The binder, an antibody Fv, covered a patch of the Xanthomonas regulatory protein RecX formed by two helices, the short loop between them and one residue of a later helix. This surface mixed aromatic and aliphatic side chains with polar and charged ones.

Target sequence: MSDEETEVHRRQCEARYWLRQGYTDARSVALLQQLVAAKRGDQAAQDLRDEMREQWKSRRQWQKEQLL

Starting binder: VH: EVQLVQSGAEVKKPGESLKISCKGSGYSSKGVLIGWVRQMPGKGLEWMGDILLDLSVITYSEKFKVQVTISADKSISTAYLQWSSLKASDTAMYYCARETLGISEQLLPGLDYWGQGTLVTVSS VL: DIVMTQTPLSLSVTPGQPASISCRSSQSLVDMDGNTYLHWYLQKPGQSPQLLIYKVSNRFSGVPDRFSGSGSGTDFTLKISRVEAEDVGVYYCSQSYATPVTFGQGTKVEIK

The predicted pose of the binder on its target:
């Protein structure tokens, strides 16, 4: 498994975690970005936000798998 | 039920420090923001900033960012608004109010419960 | 910052008559979850503000059904079907879509 594949999987899992915690609106995501930027830098915060947006679009797929 | 109880009215002189409090009860801190709203005499409402209690994330309005400090002690469900050096222009009513994030689809976004207000008077 | 503009700023109403307050946002308040983060507050004389309507049209607990909210996108309206003496105060619209949270200028409702 490449380092790129591992990082992609990690970002997907992290994004899904926060979405399951209810961070699903712009205000909630902005607060989370502020926290992540302070701890891990602006790029990490941006990457998480972008991944959360992508995972939100496909949420029916992975929410169903998680609940089953 | 949900209650926000603020500390009492303050009369201060310019240059003095002040820390006012807002104690919440009747709710869990998960996904809860406590915001501070200023109302100058005869004026409208101004959001100053808020704190997300469970993650301790603070957001300031740019207007107030360097004028005040927002903090909380979630172990006693209390948020604080603090000045290091008061000015006469800080004379106002200060409200705290609760907002809950969309952590649950049953949450009520917006400032649903308000404290009674803390009148701060700063005069020579 | 999202600017919230209320009209009128003052309203004098005969008891039992309807009242209508308009609020316009400088950008859409519709979020990715499909909700619209526009709220209405009433501040009665000498009191703290209280939530009346959240997310455009939902009445908060204990709010009489003579209060109704409507609108979409950037244009919103609060209606009071029959104004009562206890409805006197300043009405604010507000958005919680983005920080900073912002309020309209307020609409003072009086009984004439």

All structures and outcomes were computed, not measured, with each edit's effect inferred from how a predictive model rated the interface. HC and LC mark the binder's heavy and light chains, each numbered sequentially, and residues without a chain label belong to RecX. Each mutant was made from, and compared with, the baseline, meaning the best design up to that point.

## LC T99S

LC T99S, in CDR-L3, was expected to enhance affinity and became the baseline. The starting design could not be placed reliably on RecX, whereas this mutant docked with LC Ser99 hydrogen-bonded to Arg27. Serine kept threonine's hydroxyl without its methyl group, which may have eased the approach to the arginine.

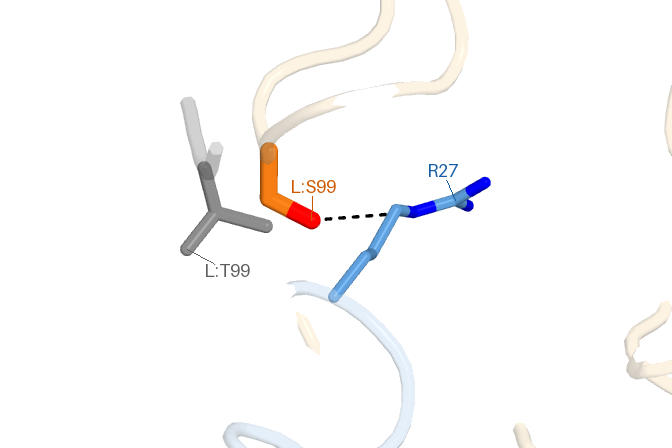
LC T99S beside Arg27, with the old side chain in gray, the new one in orange and the target in blue. Throughout, dashed lines are the polar contacts of just the one model drawn; some don't hold up in repeat predictions, and the text doesn't count them.

## LC Y97W/S99D

The LC Y97W/S99D mutant was predicted to bind more weakly and was dropped. In the baseline's CDR-L3, LC Tyr97 had grazed Arg27 and LC Ser99 had hydrogen-bonded to it. Although an aspartate might seem a natural partner for arginine, the mutant had no dependable binding mode, and the effects of the larger ring and the new charge could not be separated.

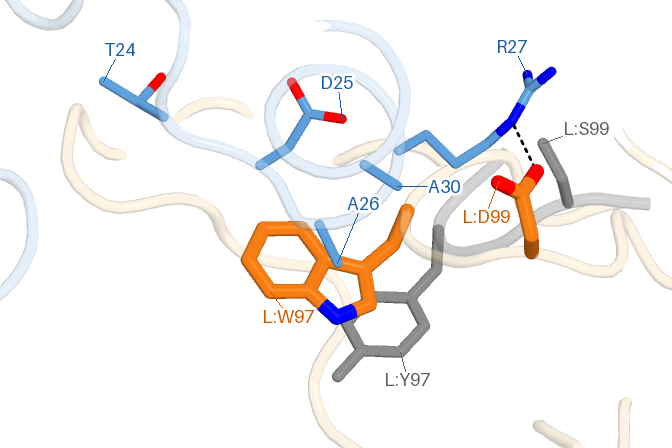
LC Y97W/S99D with Thr24, Asp25, Ala26, Arg27 and Ala30.

## HC K30T/I58T

HC K30T/I58T was expected to reduce affinity, so the baseline stood. HC Lys30 in CDR-H1 had hydrogen-bonded to Gln21, and HC Ile58 in CDR-H2 had made a backbone hydrogen bond to Gln34. The mutant's placement was uncertain. Threonine may have been too short to replace the lysine, but either edit could have contributed.

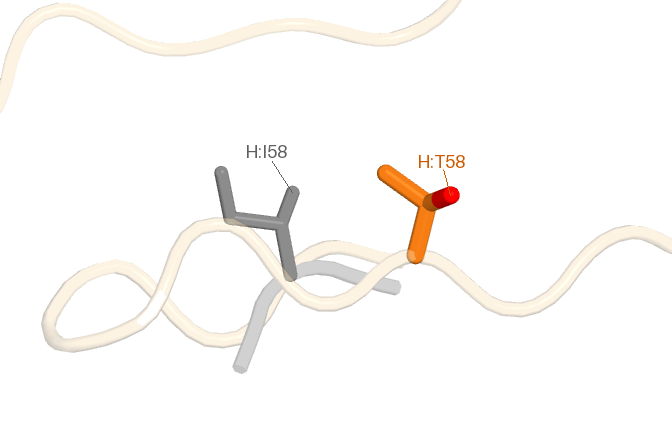
The HC I58T edit, with no target residue near enough to be drawn.

## HC L101I

With HC L101I, in CDR-H3, the design was predicted to bind far more tightly, and the edit was carried forward. HC Leu101 had rested against Tyr23 alone, while isoleucine lay against Gly22, Tyr23 and Ser28. Elsewhere, LC Asp33 gained a hydrogen bond to Thr24. Branching closer to the backbone probably suited the target's loop better and helped both chains settle against it.

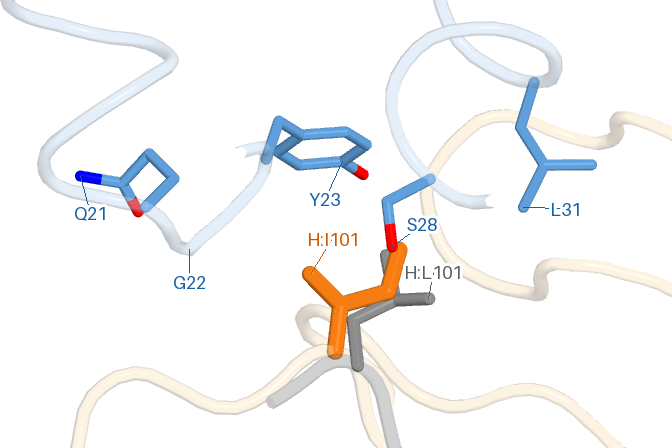
HC L101I among Gln21, Gly22, Tyr23, Ser28 and Leu31.

## HC S104G

HC S104G left predicted affinity essentially unchanged and was not adopted. Neither serine nor glycine at this CDR-H3 position kept a consistent contact with RecX, so removing the side chain apparently cost the interface little.

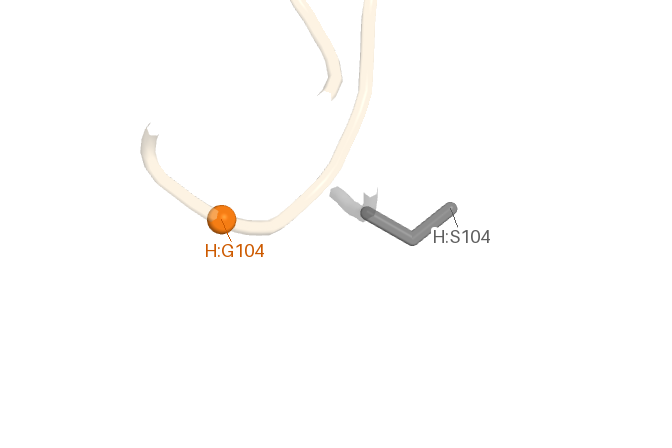
HC S104G, with the old binder overlaid on the new pose and no target residue in range.

## HC G102L

Weaker binding was predicted for HC G102L, which was set aside. This CDR-H3 glycine had only brushed Gly22. Leucine made contact with Gln21, but the hydrogen bond from LC Asp33 to Thr24 disappeared. The added bulk may have shifted the binder on the target's loop, so that a local gain came with a loss on the other chain.

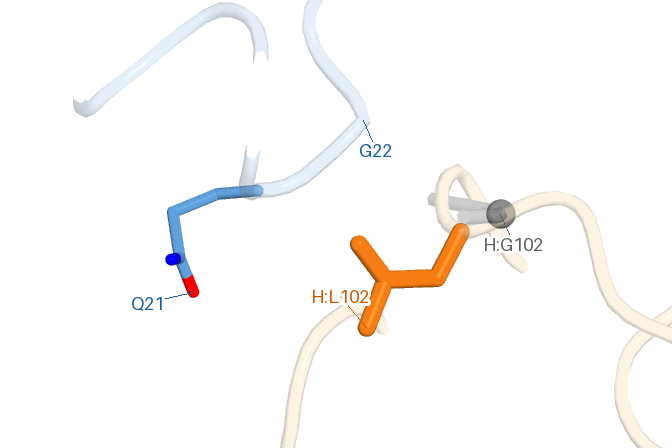
HC G102L next to Gln21 and Gly22.

## LC V101M

LC V101M, in CDR-L3, was expected to reduce affinity and was not kept. Valine and methionine both made only glancing contact with Arg27. The longer, more flexible side chain found no new partner, and the contacts did not explain the decline.

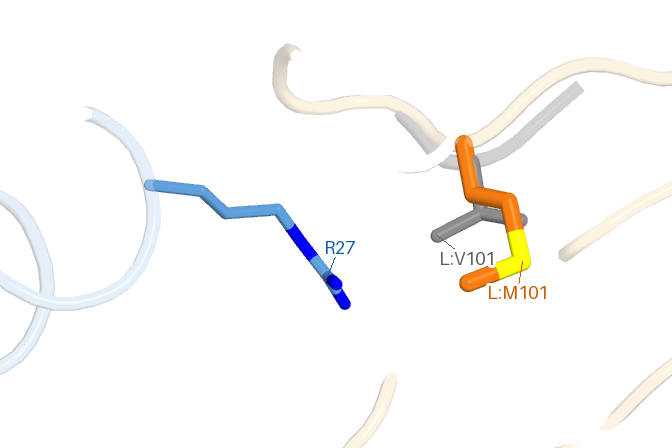
LC V101M near Arg27.

## HC L55F/I103L

The HC L55F/I103L mutant was predicted to bind more weakly and was discarded. In CDR-H2, HC Leu55 had nestled against Trp18 and Leu35, but phenylalanine kept only Leu35. In CDR-H3, HC Ile103 had skimmed Arg20, Gln21 and Gly22, and leucine no longer reached Arg20. HC Lys30 also lost its hydrogen bond to Gln21, and HC Leu52 its contact with Tyr23. The bulky ring may have displaced its neighbors, though neither edit was tried alone.

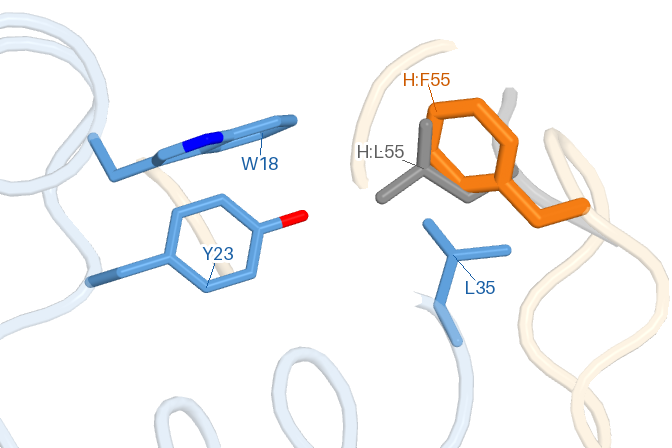
The HC L55F edit with Trp18, Tyr23 and Leu35.

## LC Y37Q

LC Y37Q was expected to reduce affinity sharply, and the tyrosine stayed. Its ring, in CDR-L1, had lain against Asp25, whereas the glutamine mutant could not be docked with confidence. A flexible amide was presumably a poor substitute for a broad, rigid surface against the target's loop.

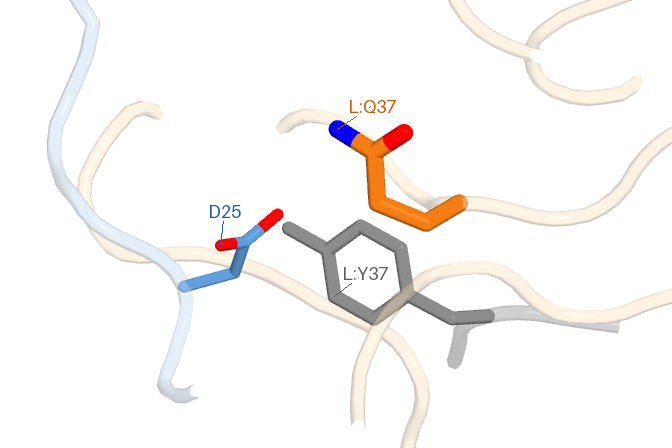
LC Y37Q beside Asp25.

## LC D31E

The LC D31E mutant was predicted to bind far more weakly and was dropped. LC Asp31 in CDR-L1 had pressed against Asp25 and Ala26 and hydrogen-bonded to the Ala26 backbone, despite sharing the negative charge of Asp25. With glutamate, no reliable pose emerged. The extra methylene probably spoiled a close fit to the backbone while keeping the like charge.

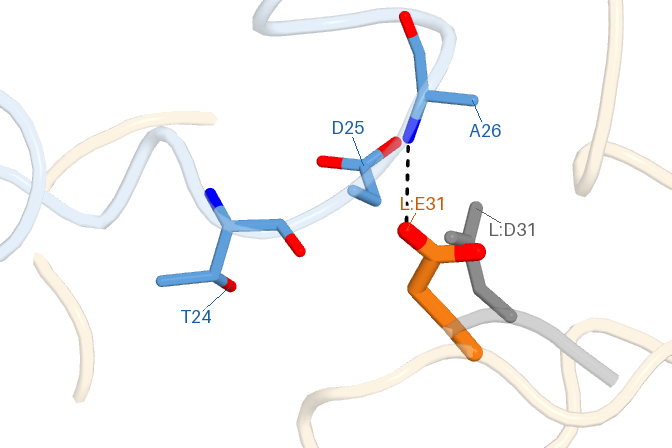
LC D31E with Thr24, Asp25 and Ala26.

## HC K30S

A reduction in affinity was expected from HC K30S, so the lysine was retained. It had hydrogen-bonded to Gln21, while serine made no lasting contact with RecX. A short hydroxyl side chain apparently could not span the gap, which also fitted the earlier double mutant with threonine here.

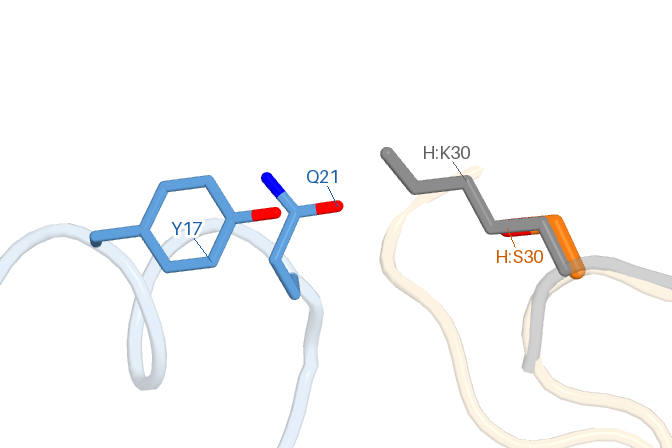
HC K30S with Tyr17 and Gln21.

## HC D50I/L55I

HC D50I/L55I, both in CDR-H2, was expected to reduce affinity greatly and was not carried forward. HC Asp50 had formed a salt bridge with Arg27, which isoleucine exchanged for contact with Leu31. HC Ile55 kept Leu35 but lost Trp18, as phenylalanine had. A new hydrogen bond from HC Thr59 to Gln34 did not compensate. Losing the charge pair was a plausible cause, though its share could not be separated from that of the lost packing.

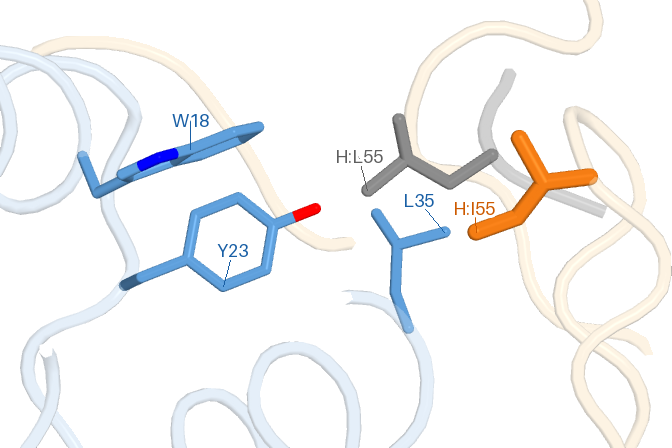
The HC L55I edit with Trp18, Tyr23 and Leu35.

## HC S104G/L107S

The HC S104G/L107S mutant was predicted to bind more tightly and became the baseline. Neither CDR-H3 position held a steady contact with RecX before or after, and HC Ile101 lost its contact with Ser28, so the contacts did not account for the gain. Because HC S104G alone had been neutral, the result pointed to HC L107S, by itself or together with the glycine, perhaps through the shape of the loop.

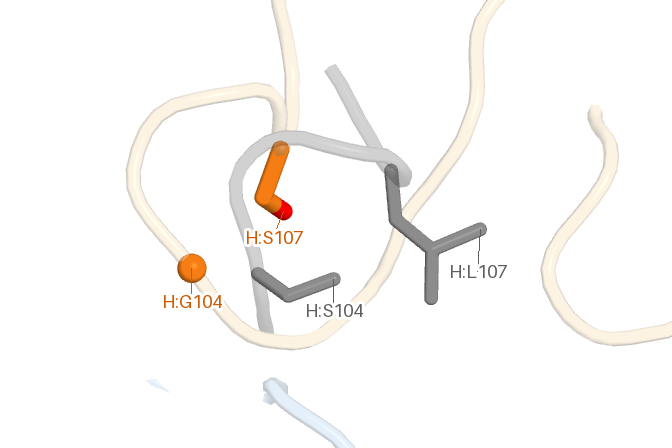
HC S104G/L107S, with no target residue close enough to appear.

## LC S96E/S99Q

Much weaker binding was predicted for LC S96E/S99Q, and both CDR-L3 serines were kept. In this baseline each touched Arg27 only lightly. LC Glu96 formed a salt bridge with it, LC Gln99 lay against it, and HC Ser107 gained a hydrogen bond to the Gly22 backbone. These added contacts did not explain the outcome. Possibly the longer side chains crowded an arginine that already had acidic partners on the heavy chain.

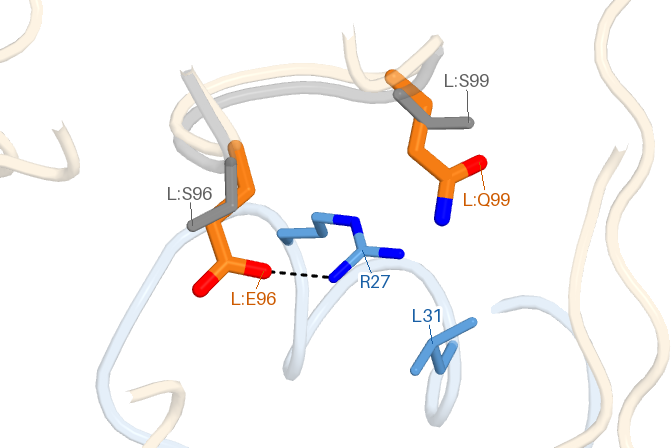
LC S96E/S99Q with Arg27 and Leu31.

## HC I101L

The reversion HC I101L was expected to reduce affinity substantially, so isoleucine remained. It had contacted Gly22 and Tyr23, whereas leucine contacted Tyr23 and Ser28, and the hydrogen bond from LC Asp33 to Thr24 was lost. In both directions of this swap, tighter predicted binding went with the Gly22 contact and the Thr24 bond, suggesting that they mattered more than touching Ser28.

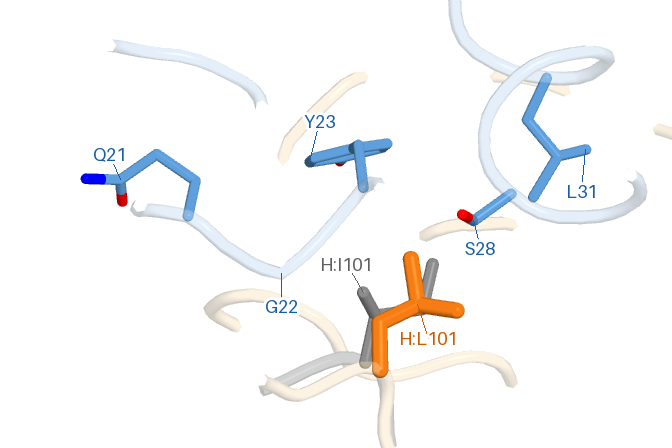
HC I101L among Gln21, Gly22, Tyr23, Ser28 and Leu31.

## The resulting design

The best design carried LC T99S and HC L101I/S104G/L107S. It was predicted to bind far more tightly than the start, and its interface was modelled with moderate confidence.

Final binder: VH: EVQLVQSGAEVKKPGESLKISCKGSGYSSKGVLIGWVRQMPGKGLEWMGDILLDLSVITYSEKFKVQVTISADKSISTAYLQWSSLKASDTAMYYCARETIGIGEQSLPGLDYWGQGTLVTVSS VL: DIVMTQTPLSLSVTPGQPASISCRSSQSLVDMDGNTYLHWYLQKPGQSPQLLIYKVSNRFSGVPDRFSGSGSGTDFTLKISRVEAEDVGVYYCSQSYASPVTFGQGTKVEIK

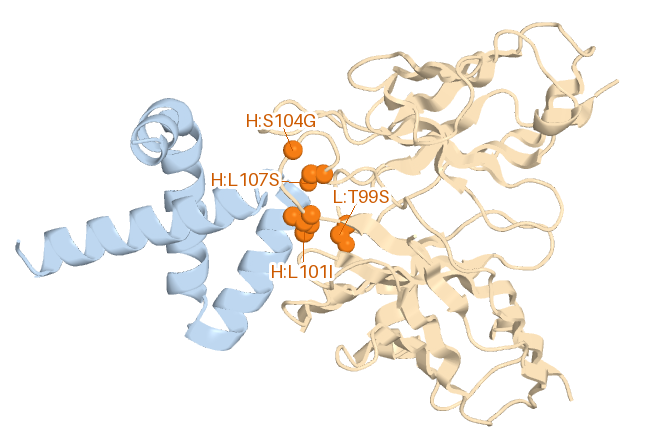
The whole final complex, with RecX in pale blue, the binder in pale orange and side chains that differ from the start as orange spheres.

On the target's helices, the predictions favored a design that paired Arg27 with two acids, HC Asp50 and HC Glu99, and kept nearby side chains small at LC Ser96, LC Ser99 and LC Val101. Aliphatic HC Leu33, HC Leu52, HC Leu55 and HC Val57 covered the hydrophobic patch of Trp18, Tyr23, Leu31 and Leu35. At its edges, the long HC Lys30 reached Gln21, and HC Ile58 made a backbone hydrogen bond to Gln34.

Along the target's loop, they favored a close match of shape: beta-branched HC Ile101 against Gly22 and Tyr23, HC Gly102 beside it, and aromatic LC Tyr37 with HC Leu108 against Asp25. The short LC Asp31 and LC Asp33 hydrogen-bonded to the Ala26 backbone and to Thr24, respectively, despite the like charge nearby.

The predictions disfavored shortening HC Lys30, lengthening LC Asp31, removing the ring of LC Tyr37, and adding bulk at HC Gly102 or around Arg27. Double mutants that lost the Trp18 contact or the HC Asp50 salt bridge also fared poorly. Extra contacts alone were no guide to tighter predicted binding.